Designing a nanobody against a Pedobacter N-acetyltransferase

Target, an N-acetyltransferase from Pedobacter (possibly one domain of it): MIEVRFENNIAPVAFNLYDGGSKIGEMIVEITDGNLKVYHTEIDENQEGKGYAKKLMDAMINHCRTESLKVIPLCTYVALQFKRHPDVYNDIWNKDIKPSF

Starting nanobody, numbered sequentially along the chain: QVQLQESGGGLVEAGGSLRLSCLGSGLFLRLIFTGWFRQAPGKEREFVASIFGIGGGTNYADSVKGRFTISRDNAKNTVYLQMSSLKPEDTAVYYCAGYLGLHEMVWGQGTQVTVSS

Modelled complex:
């Protein structure tokens, strides 16, 4: 069963993607001052191309909307999704803080 | 490939200070985070502090907050752990670790810190 868990009881804080008991992906984050910074998004090499990065993205976005957090995209995956789909993500994209990449 | 080498460990009296260094080589600047872990005899390895490559965000274990400071110098490929107000319970082997991604954690060989009363 494919599921995303938000795991904030150990460092680093992450949305983790599981296939049954196996962790196959992650989105590493930090939550401070009403913002969620996304540092890294990765899917296991043998699991790529199955839409799993989007599952992590959707879980993160739903969490941020529920908790009234703005997103700072410090990883290229999330930054690219925001740039490609501004009408979908404008409500939560913190554009006042620019990544240095 | 990333290789990590710790230095700066030693014997220090309680209340003293020590600065650990973690020198990186290879793909050091690609590490998502770099951090310090420690292992006392008979105990599990535990998290001490970390610093993210982008943005420089830091995290600390509750037991070291306010006493230890992690920092990084990208020009020198080095991460530092400044330890102050040292206690005997800080005695451990301190390991530098770097996270390259899912399933890719690299470790240094460790440096001994001994805090005497």

All structures and binding effects described here were computed, not measured.

1. G55D, L102M and E104R together were predicted to bind far better than the starting nanobody. In CDR2, Gly55 had made no lasting contact, whereas Asp55 formed a salt bridge with target Lys37, hydrogen-bonded to Tyr39 and rested against Leu74. In CDR3, Met102 kept the leucine's neighbours, added target Gly25 and moved a backbone hydrogen bond from Glu42 to Glu26. Neither residue at position 104 engaged the target steadily. All three substitutions entered the baseline, the running best design.

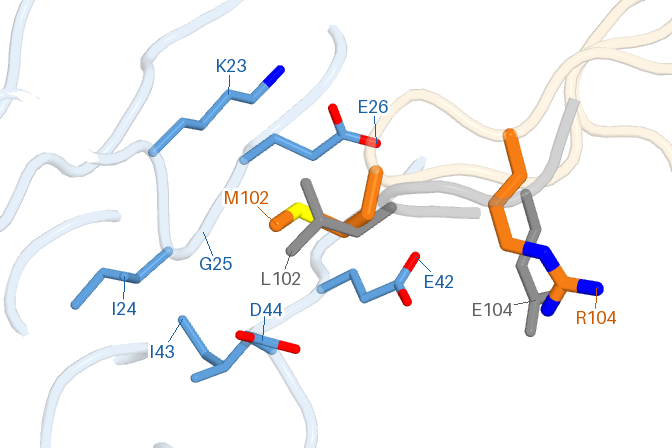
L102M and E104R, with old side chains in gray, new ones in orange, and target residues including Lys23, Glu26 and Glu42 in blue. Only one of the repeated predictions is pictured each time, with dashes for its possible hydrogen bonds; the text follows the consensus of the predictions, so the two can differ.

2. The predicted effect of N59L with G101A was strongly negative, and both were dropped. Position 59 only grazed target Glu30 either way. Ala101 made firmer contact with target His40 than glycine had, but the binder's Phe52 lost Ile28. Even an added methyl group may have shifted the fit, although its effect was not isolated.

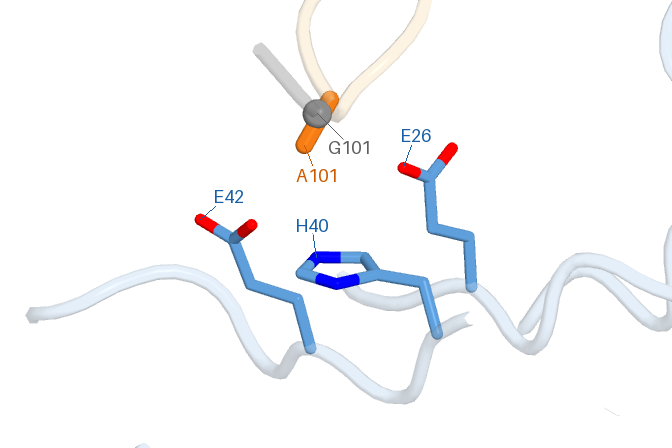
G101A beside target Glu26, His40 and Glu42.

3. A variant carrying I32P, I54F and Y99L was predicted to bind far worse and was discarded. Ile32 in CDR1 had touched target His40, Ile54 had met Leu74, and Tyr99 had lain against Ile28 while hydrogen-bonding to Glu26. The new complex could not be modelled reliably, so its contacts are unknown, though leucine has no hydroxyl to sustain that hydrogen bond.

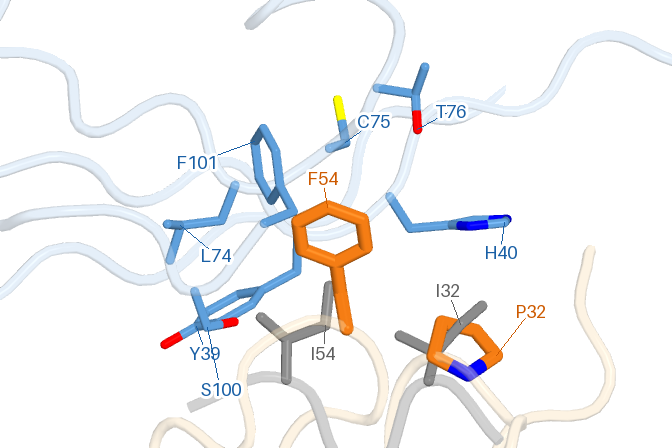
I54F and I32P, with target residues including Tyr39, His40 and Leu74.

4. Pairing D55S with N59F was predicted to be very harmful, so the baseline stood. Ser55 preserved the hydrogen bond to target Tyr39 but gave up Leu74 and the salt bridge with Lys37. Phe59 settled against target Glu30, yet a nonpolar ring beside a carboxylate was probably poor compensation for the lost charge pair.

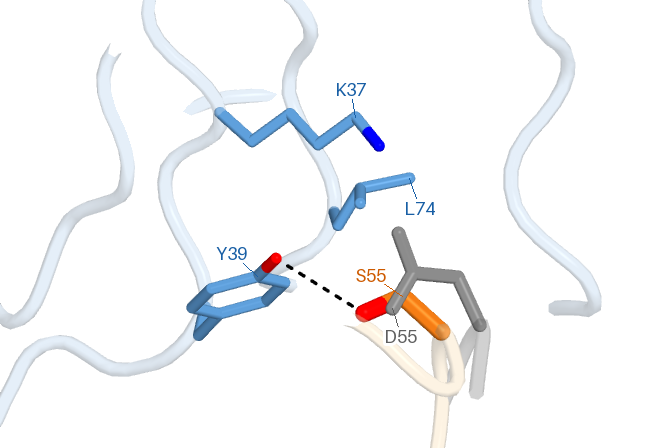
D55S near target Lys37, Tyr39 and Leu74.

5. For G53N and M105W, the predicted effect was positive, and both joined the baseline. Met105 had lacked a steady partner, while Trp105 reached Pro12 in a target loop. The binder's Tyr99 also gained Pro12, and its Asn59 closed in on Glu30. Aromatic rings sit well against proline, which makes tryptophan the likelier contributor, since position 53 remained without a stable contact.

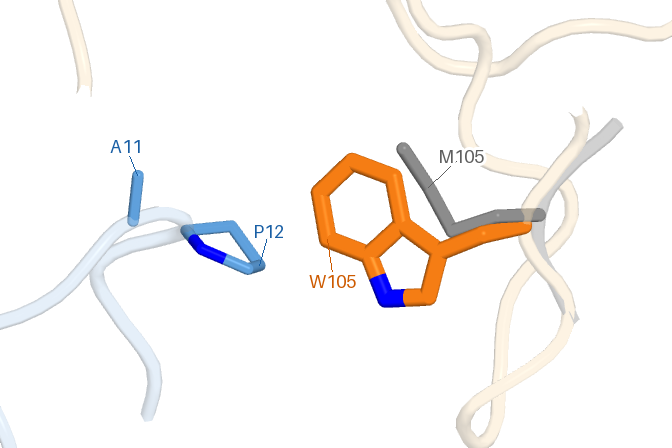
M105W beside target Ala11 and Pro12.

6. With N59M and G101D, the nanobody was predicted to bind worse, and neither was kept. Met59 reached target Val13 but lost asparagine's hydrogen bond to Glu30. Asp101 placed a negative charge near target Glu42, a likely source of repulsion. Elsewhere in CDR3, His103 gained a hydrogen bond to target Asp44, while Tyr99 let go of Pro12.

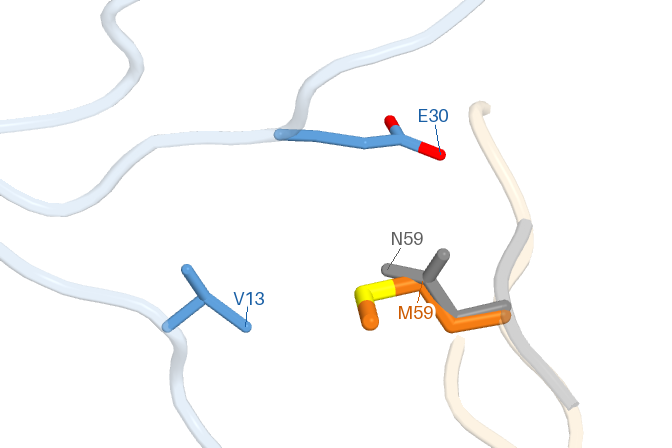
N59M near target Val13 and Glu30.

7. I54L plus R104T was predicted to be harmful and was not adopted. Leu54 touched target Tyr39 and Leu74 just as isoleucine had. By now the baseline's Arg104 formed a salt bridge with target Glu42, which short, neutral threonine could not replace. That loss is a plausible cause, though the binder's Phe52 also slipped away from Glu30.

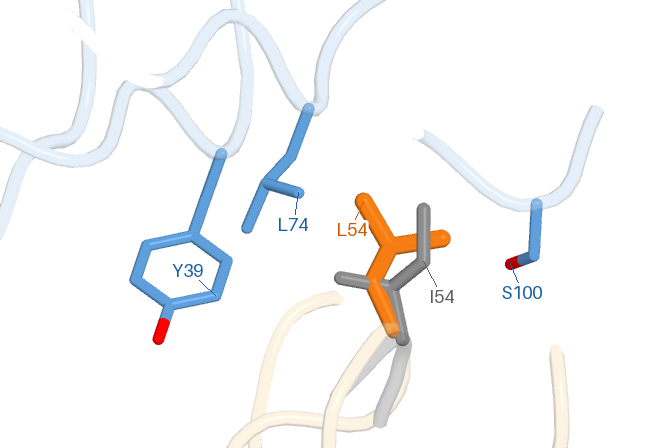
I54L among target Tyr39, Leu74 and Ser100.

8. I32T and F52W had a negative predicted effect, leaving the baseline unchanged. Trp52 retained the phenylalanine's contacts and added a hydrogen bond to target Glu30, but the smaller, more polar Thr32 only brushed His40. The binder's Asn59 and Met102 also lost their hold on Glu30 and Asp44, respectively. The new bond apparently did not make up for the looser fit.

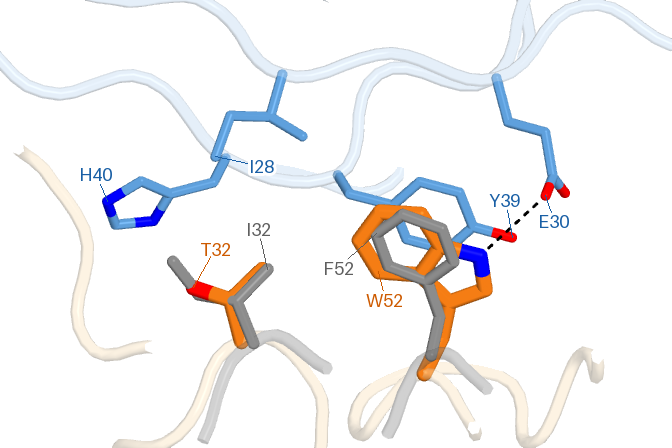
F52W and I32T with target Ile28, Glu30, Tyr39 and His40.

9. The variant combining F33Y and F52V was predicted to bind much worse and was set aside. Tyr33 still lay against target Pro12. Phe52 had spanned target Ile28, Glu30 and Tyr39, but valine reached only Tyr39. Losing that broad aromatic surface seems the larger problem, although a cost from the hydroxyl at position 33 cannot be excluded.

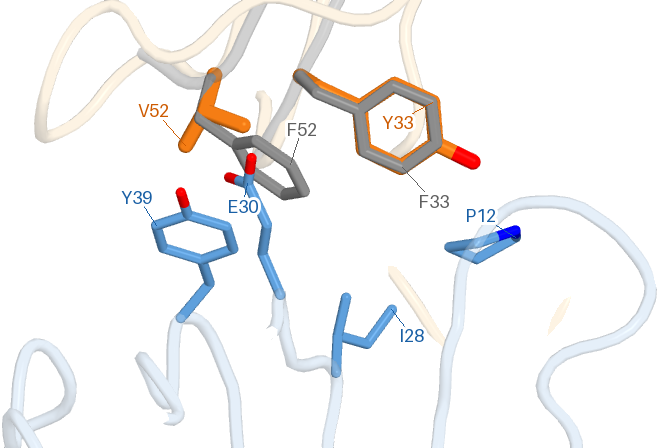
F52V and F33Y with target Pro12, Ile28, Glu30 and Tyr39.

10. Together, F52M, G57I and G101R were predicted to be very harmful, and none was retained. Arg101 gained a salt bridge with target Glu42, but Met52 lost Ile28, and Ile57 merely skimmed Lys37 and Tyr39. The binder's Asp55 also parted from Leu74, and its Met102 from Lys23. Bulky replacements for the glycines may have displaced both loops.

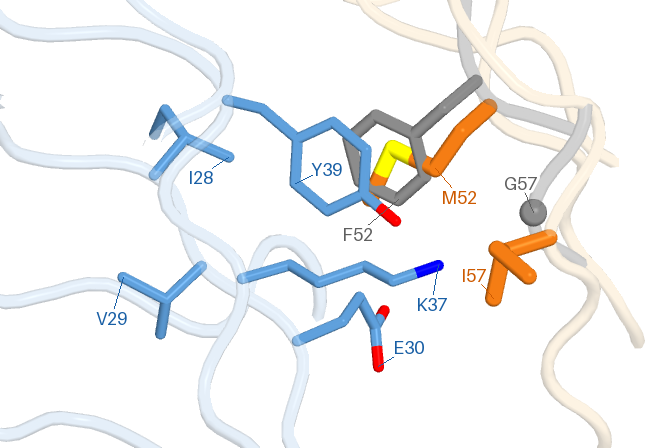
F52M and G57I near target Ile28, Glu30, Lys37 and Tyr39.

11. D55N with L100Y gave a strongly negative predicted effect, so the baseline held. Position 100 stayed at the fringe of target Glu42. Asn55, similar in shape to aspartate but uncharged, kept the hydrogen bond to target Tyr39 and lost Lys37 and Leu74. Serine had done the same, suggesting that the charge mattered, though neither substitution was tested alone.

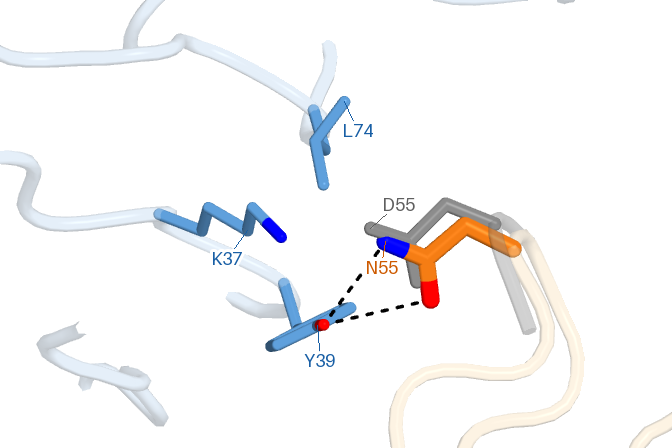
D55N beside target Lys37, Tyr39 and Leu74.

12. F28V and H103D were predicted to be helpful, and both were carried into the baseline. His103 had simply leaned on target Lys23, whereas Asp103 added a salt bridge to it, at the price of sitting near the negative Glu26. Position 28 in CDR1 had no steady contact before or after. The charge pair is the visible gain, but Val28 could have contributed indirectly.

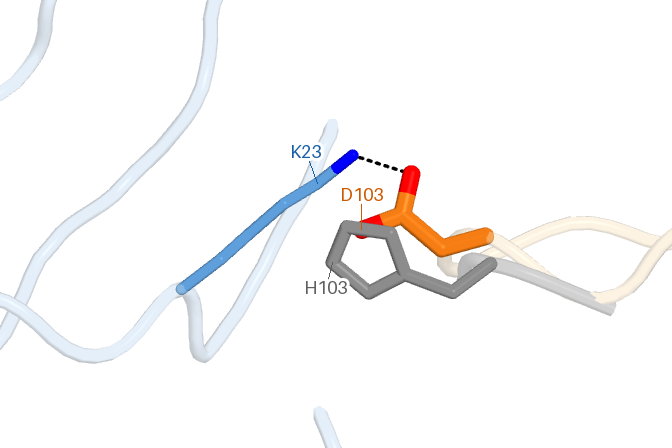
H103D next to target Lys23.

13. After Y99K and W105D, the nanobody was predicted to bind worse, and the pair was rejected. Lys99 formed a salt bridge with target Glu26 but also approached the positive Lys23, which lost its pairing with the binder's Asp103. Neither new residue touched target Pro12, as both aromatic rings had. Charged side chains appeared to be a poor exchange for that nonpolar cover.

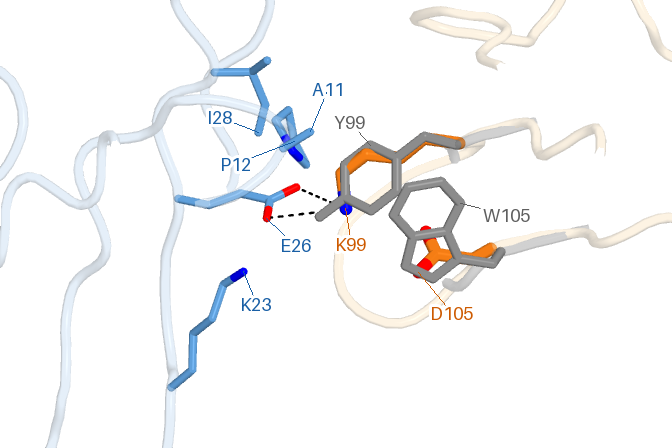
Y99K and W105D with target Pro12, Lys23, Glu26 and Ile28.

14. L29S and R30S were predicted to be harmless, with about the same outcome as the baseline, which stayed in place. These CDR1 positions had no persistent target contact in either form, which probably explains their tolerance of serine.

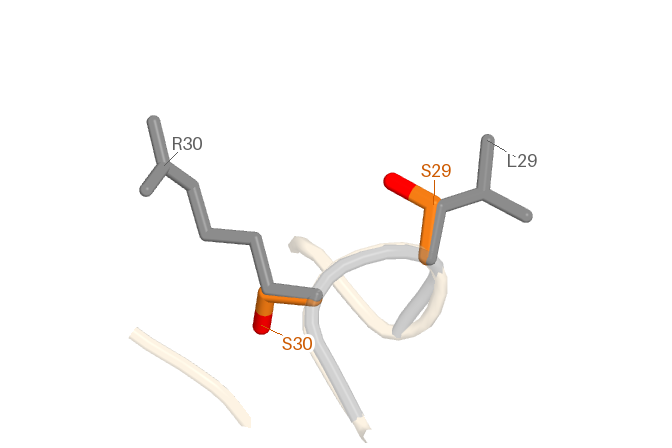
L29S and R30S, with no target residue close enough to draw.

15. The predicted effect of L29S with D103G was roughly neutral, and the baseline was kept. Ser29 again had no steady partner, while Gly103 gave up the salt bridge with target Lys23. Removing the aspartate may also have relieved repulsion from Glu26. Either way, that bridge appeared dispensable, which cautions against crediting it for the gain in variant 12.

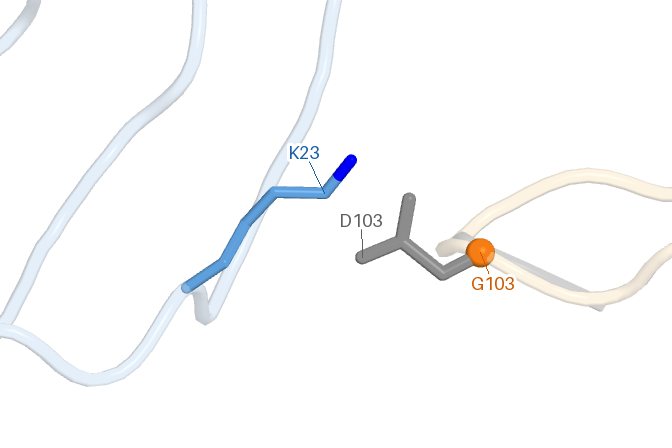
D103G next to target Lys23.

16. Combining I32P, D55G and G57A was predicted to be very harmful, and the variant was dropped. Pro32 still met target His40, and Ala57 made only glancing contacts. Gly55, however, lost Lys37, Tyr39 and Leu74, and the binder's Tyr99 and Trp105 came away from Pro12. The result fits the earlier losses of Asp55, although proline may also have strained CDR1.

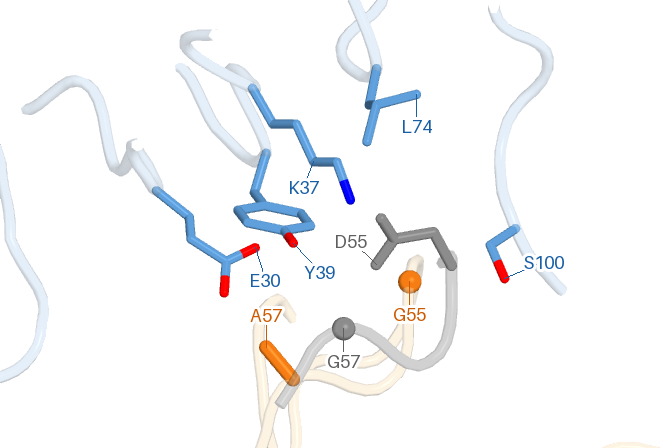
D55G and G57A near target Glu30, Lys37, Tyr39 and Leu74.

The best design overall was variant 12, carrying F28V, G53N, G55D, L102M, H103D, E104R and M105W. It was predicted to bind far better than the start, with a confidently modelled interface.

Final sequence: QVQLQESGGGLVEAGGSLRLSCLGSGLVLRLIFTGWFRQAPGKEREFVASIFNIDGGTNYADSVKGRFTISRDNAKNTVYLQMSSLKPEDTAVYYCAGYLGMDRWVWGQGTQVTVSS

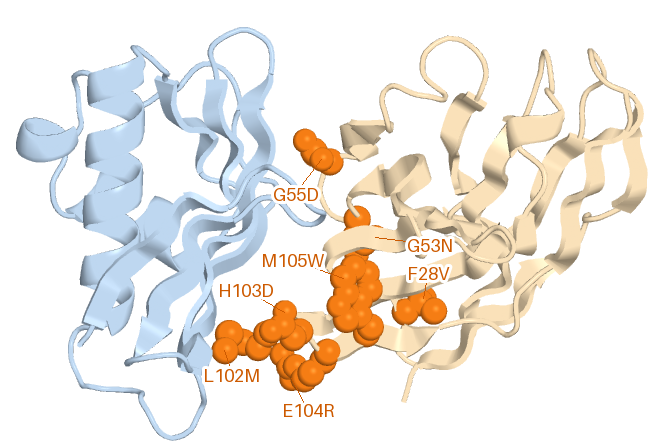
The final complex, with the target in pale blue, the binder in pale orange and side chains that differ from the start as orange spheres.

Against this target, the predictions most consistently favor aspartate at binder position 55, facing target Lys37, Tyr39 and Leu74. Every variant that removed it fared far worse, albeit always alongside other substitutions. Nearby, they favor phenylalanine at 52 across target Ile28, Glu30 and Tyr39, isoleucine at 54 against Tyr39 and Leu74, and polar asparagine at 59 by Glu30. In CDR1, nonpolar Ile32 suits target His40.

They also favor aromatic rings at binder positions 33, 99 and 105 around target Pro12, with Tyr99 hydrogen-bonding to Glu26 and framework Phe37 and Phe47 covering Ala11. Flexible methionine at 102 fits along target Lys23 to Glu26, and arginine at 104 complements Glu42. Binder positions 29, 30 and 103 appear more forgiving.

The predictions argue against neutralizing Asp55, shrinking Phe52, trading the rings at 99 and 105 for charges, or enlarging Gly57 and Gly101, though each of these lessons comes from combined substitutions. They favor preserving the existing fit, since several variants gained a hydrogen bond or salt bridge, lost contacts elsewhere and were predicted to bind worse.